Target, the small metal-binding protein from Methylococcales: MNIIKKTALACFMAMSLGASTFAVAEEAAKGAVSDTAATIAHVEKALEEVNKSDFSAARLHLKAARTASEKISGHDAIVKQANDNVVQGQISANKGDVQKSASELQKALDLYKSL

Starting minibinder: QDLSGKPPGERRAYIKRMSAMYLRQMDAIEEAVAAARAAGESEAVVRRLEREYERVENRLFAIAVQ

Folding the sequences together gives this model.
Amino acid sequence: MNIIKKTALACFMAMSLGASTFAVAEEAAKGAVSDTAATIAHVEKALEEVNKSDFSAARLHLKAARTASEKISGHDAIVKQANDNVVQGQISANKGDVQKSASELQKALDLYKSL
Amino acid sequence: QDLSGKPPGERRAYIKRMSAMYLRQMDAIEEAVAAARAAGESEAVVRRLEREYERVENRLFAIAVQ
């Protein structure tokens, strides 16, 4: 019990405080294009996995896409909308809804590619 | 979940923030389950973590129907 609460709490607290540790990623200004490219690559792979109904693999890529997209600077409105589509795509994938998930992920992909 | 009566833009922003938060919580619980199994924790401990995951997932689904 105690170890599990400490482990879960530590992971949660680290993720909640992750914004302050992203100061290390400030040097990734020239990597901002790379963060967009990484986000696109993960969404494309997730879309491929969703179409195969491999939701476990899709979830891993969607988690990576959400993480990479947090590092994208500029174009806040477009990035936020694309992030929302990724989230909706993952919710739909969690429910096993391939068609809805793929539709949302394609919308996200189009938006990220428009940057 | 107090979503009624809010302006549409504020309501959408709230739903988006909560959905992202619940997804992060689910990610953290999955990592805790993996860590508990690697540490050899009892099945009762693992099942408790899995029930927590399901509770957070239910909250996510409830807010996502908005």

All structures and effects on binding were computed, and none was measured in an experiment.

Step 1. Carrying Y53F, the binder was predicted to attach less firmly than the starting sequence. The substitution removed a hydroxyl from the binder's second helix. Neither version could be placed reliably on the target, so no contact explained the loss.

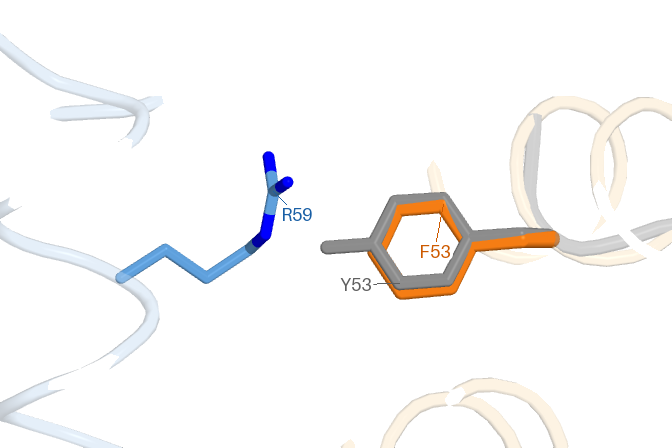
Y53F near target R59, with the old binder laid onto the new pose, the old side chain gray, the new one orange and the target residue blue. Only one of the repeated predictions is pictured each time, with dashes for its possible hydrogen bonds; the discussion ignores those that don't recur across predictions.

Step 2. The model said that E31K weakened the interface. This reversed a charge on the binder's first helix, but the binding position remained uncertain and the cause could not be traced.

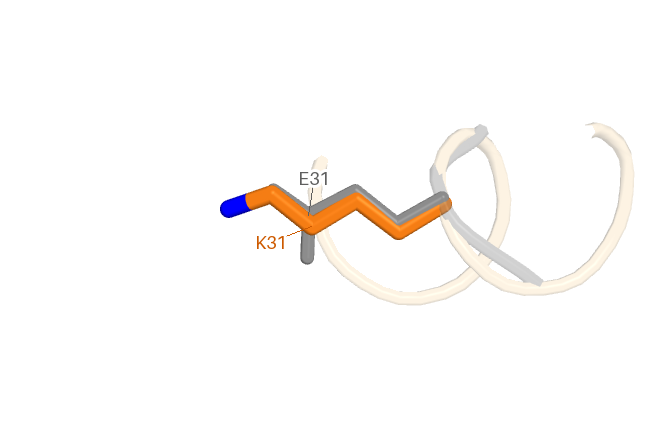
E31K, with the old binder laid onto the new pose and no target residue close enough to draw.

Step 3. Introduced into the binder, R24G lowered the predicted affinity. Glycine tends to destabilize helices and may have loosened the first one, although there was no dependable complex to inspect.

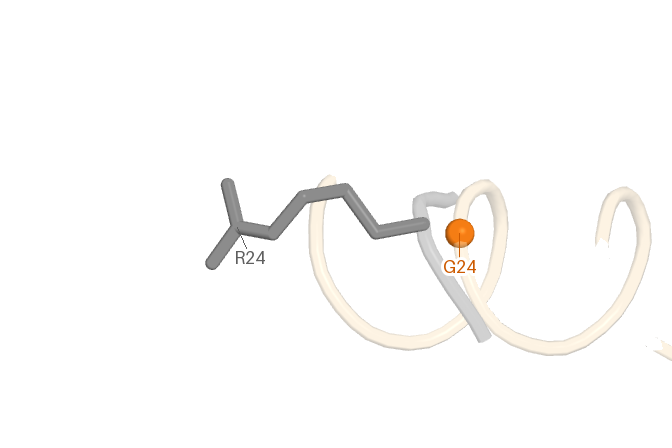
R24G, with no target residue close enough to draw.

Step 4. With L23T, the binder was expected to hold the target less firmly. Threonine is smaller, more polar and less suited to a helix than leucine, but the contacts were again unresolved. The starting design remained the parent sequence.

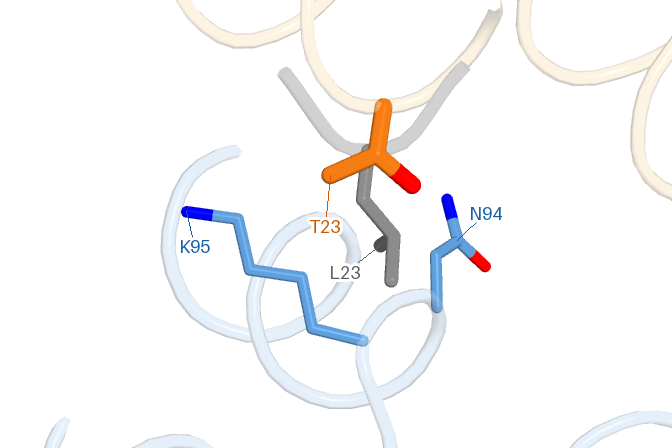
L23T with target N94 and K95, the old binder laid onto the new pose.

Step 5. According to the model, E30D strengthened the interface. The binder now settled into a defined position, with D30 on its first helix forming a salt bridge to target R59. The charge was unchanged, so the shorter side chain may have presented the carboxylate more suitably. This variant became the parent sequence.

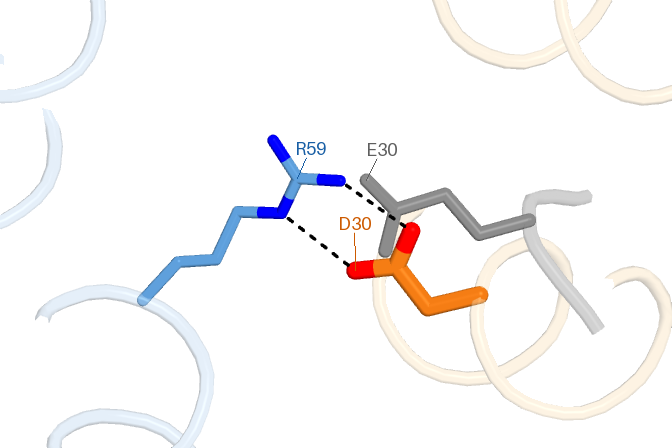
E30D with target R59.

Step 6. Introduced together, L23S, D27F and Y53W severely compromised the predicted affinity. In the parent sequence, binder L23 lay against target R66, V87 and Q90. Binder D27 touched target K63 and formed a salt bridge with R66, while binder Y53 rested on target R59 and hydrogen-bonded to R59 and N94. The variant had no reliable placement and was dropped. Nonpolar contact, charge pairing and hydrogen bonding had all been disturbed at once, so no single substitution could be blamed.

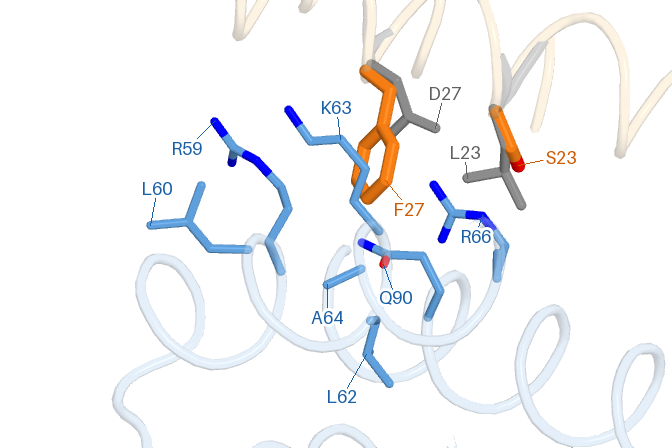
L23S and D27F laid onto the earlier pose, among target residues including R59, K63, R66 and Q90.

Step 7. Carrying A64M, the binder was predicted to attach less firmly. Its A64, on the second helix, had sat against target I91, and with methionine the complex became uncertain. The longer side chain may not have fitted that space.

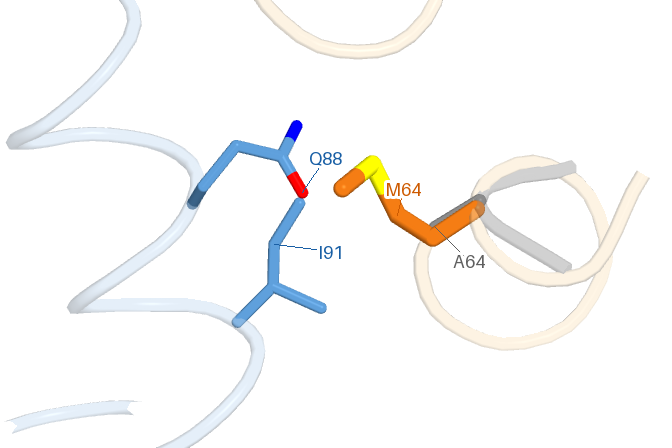
A64M laid onto the earlier pose, with target Q88 and I91.

Step 8. The model indicated that F61L weakened the interface. Binder F61 had covered target I91, N94 and K95, whereas the leucine variant could not be positioned with confidence. Being hydrophobic was apparently not enough, and the broad aromatic ring probably suited this surface better.

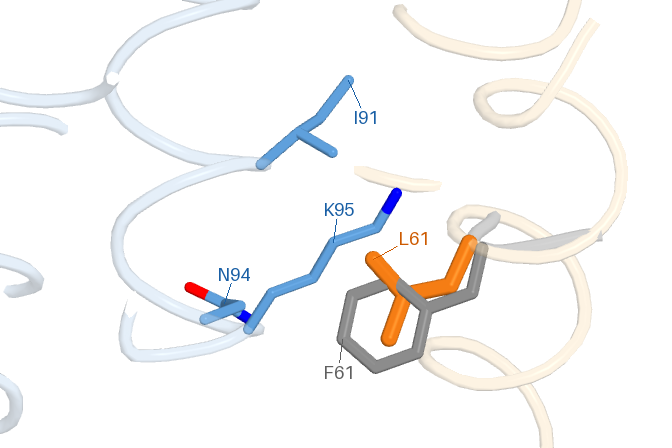
F61L laid onto the earlier pose, with target I91, N94 and K95.

Step 9. Introduced into the binder, V65D greatly improved the predicted affinity. The valine, near the end of the second helix, had only grazed target K95, while aspartate formed a salt bridge with it. That charge pairing was a likely source of the gain, though the binder also shifted on the target. V65D joined E30D in the parent sequence.

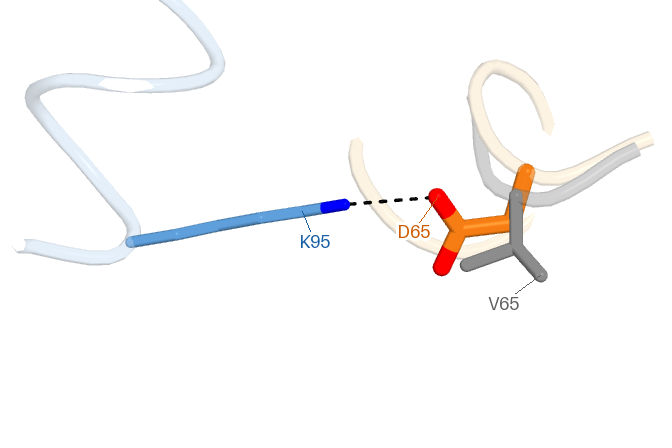
V65D with target K95.

Step 10. With K16M, the binder was expected to attach more firmly. Its K16, on the first helix, had formed a salt bridge with target D84 but also sat near the positive charge of target K80. Methionine kept contact with D84 and reached target V87 and Q88. Broader packing and relief of repulsion seemed to outweigh the lost salt bridge, and the substitution was kept.

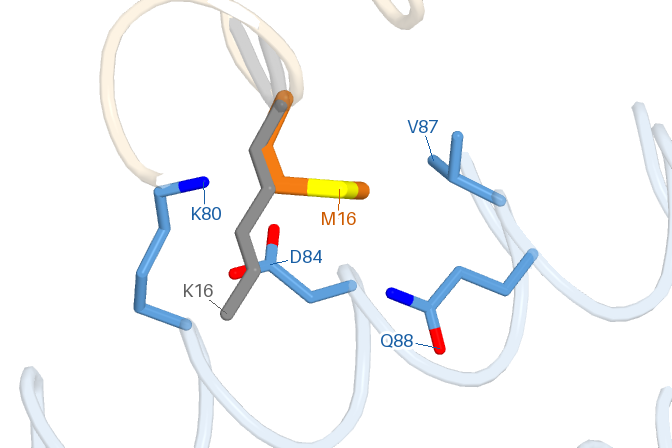
K16M with target K80, D84, V87 and Q88, the old binder laid onto the new pose.

Step 11. The model said that F61E weakened the interface sharply. Where the ring had lain across target I91, N94 and K95, glutamate made no lasting contact. The hydrogen bonds from binder Y53 and E57 to target N94 also disappeared. Together with F61L, this suggested that the ring helped seat the second helix.

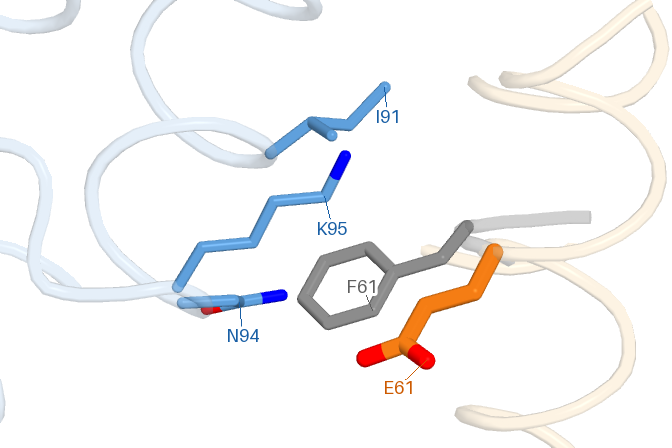
F61E with target I91, N94 and K95.

Step 12. Introduced together, K6M, A20K and E54K improved the computed affinity. Binder position 6, in a loop, and position 54, on the second helix, had no persistent target contact before or after. Binder A20 had just brushed target V87, whereas K20 lay against it and formed a salt bridge with target D84, despite the like charge of target K80 nearby. These contacts offered a possible explanation, but no variant separated the substitutions. All three entered the parent sequence.

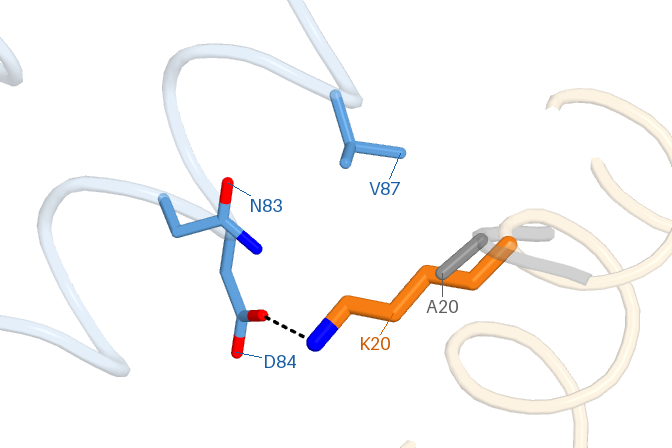
A20K with target N83, D84 and V87.

Step 13. Carrying E57V, the binder was predicted to hold less firmly. Its E57 had hydrogen-bonded to target N94, and valine found no stable partner. Binder Y53 also lost its bond to N94, and binder F61 came away from target I91. The glutamate therefore appeared to support neighboring contacts along the second helix.

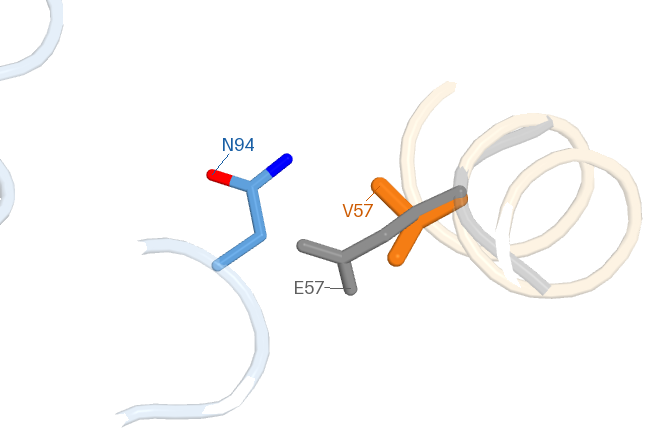
E57V with target N94.

Step 14. In the model, L23Y weakened the interface. Tyrosine retained the leucine's contacts with target V87 and Q90 and extended to R66 and I91. It also hydrogen-bonded to target N94 and the backbone of Q90 and I91. However, binder F61 lost contact with target I91. The larger side chain may have made its new contacts at the expense of a better fit nearby.

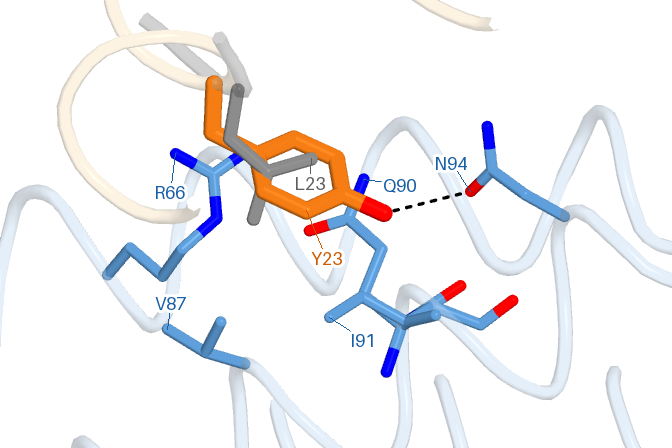
L23Y with target R66, V87, Q90, I91 and N94.

Step 15. Introduced into the binder, D27K greatly reduced the predicted affinity. The aspartate had lain against target K63 and formed a salt bridge with target R66, while the lysine variant had no trustworthy binding position. A positive charge was probably repelled by this basic patch. The loss in step 6, which also removed the aspartate, was consistent with a preference for an acid here.

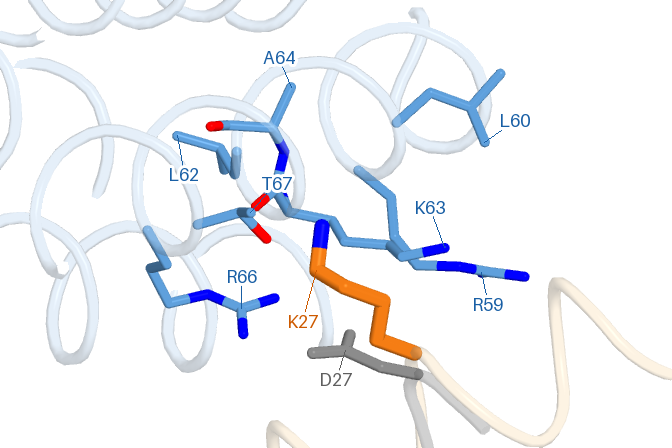
D27K laid onto the earlier pose, among target residues including R59, K63 and R66.

Step 16. With E31H, the binder was expected to attach about as firmly as the parent sequence, which was retained. Binder E31 had touched target K63 and formed a salt bridge with it, while histidine made no sustained contact. That bridge thus seemed dispensable. The earlier loss with E31K might have reflected repulsion from K63, which a largely neutral histidine would avoid.

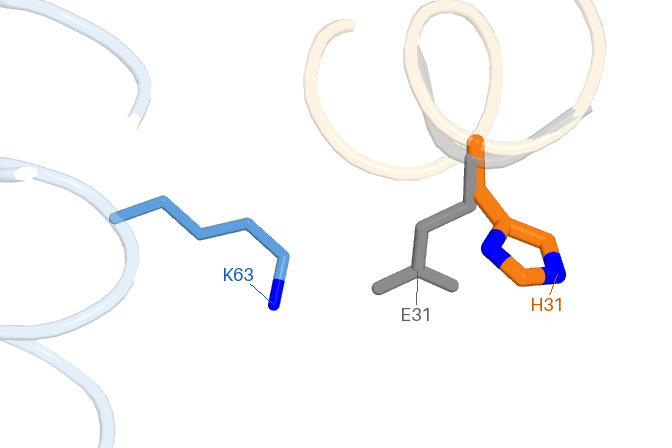
E31H with target K63.

The best design overall carried K6M, K16M, A20K, E30D, E54K and V65D. It had a confidently modeled interface and was predicted to bind far better than the start.

Final sequence: QDLSGMPPGERRAYIMRMSKMYLRQMDAIDEAVAAARAAGESEAVVRRLEREYKRVENRLFAIADQ

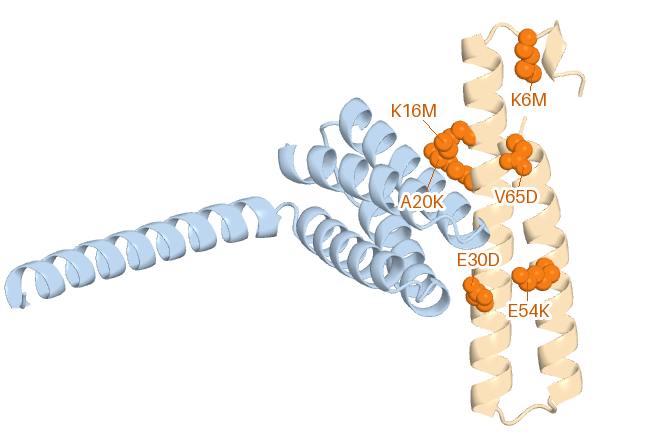
The whole final complex, with the target pale blue, the binder pale orange and the side chains that differ from the start shown as orange spheres.

The predictions favored a binder that set acidic side chains against the target's basic helical residues and nonpolar ones over target V87 and I91. On the binder's first helix, this meant aspartates at 27 and 30 for target R66 and R59, with methionine at 16 and a medium-sized leucine at 23 around target V87. Binder K20 paired with target D84, although its own contribution was not isolated, and the acid at binder position 31 was replaceable by histidine.

On the second helix, the predictions favored Y53 and E57 as hydrogen-bonding partners for target N94, an aromatic F61 and a small A64 against target I91, and D65 to pair with target K95. They disfavored lysine at binder positions 27 and 31, glycine at 24, smaller polar residues or tyrosine at 23, and methionine at 64, as well as losing the hydroxyl at 53, the carboxylate at 57 or the ring at 61.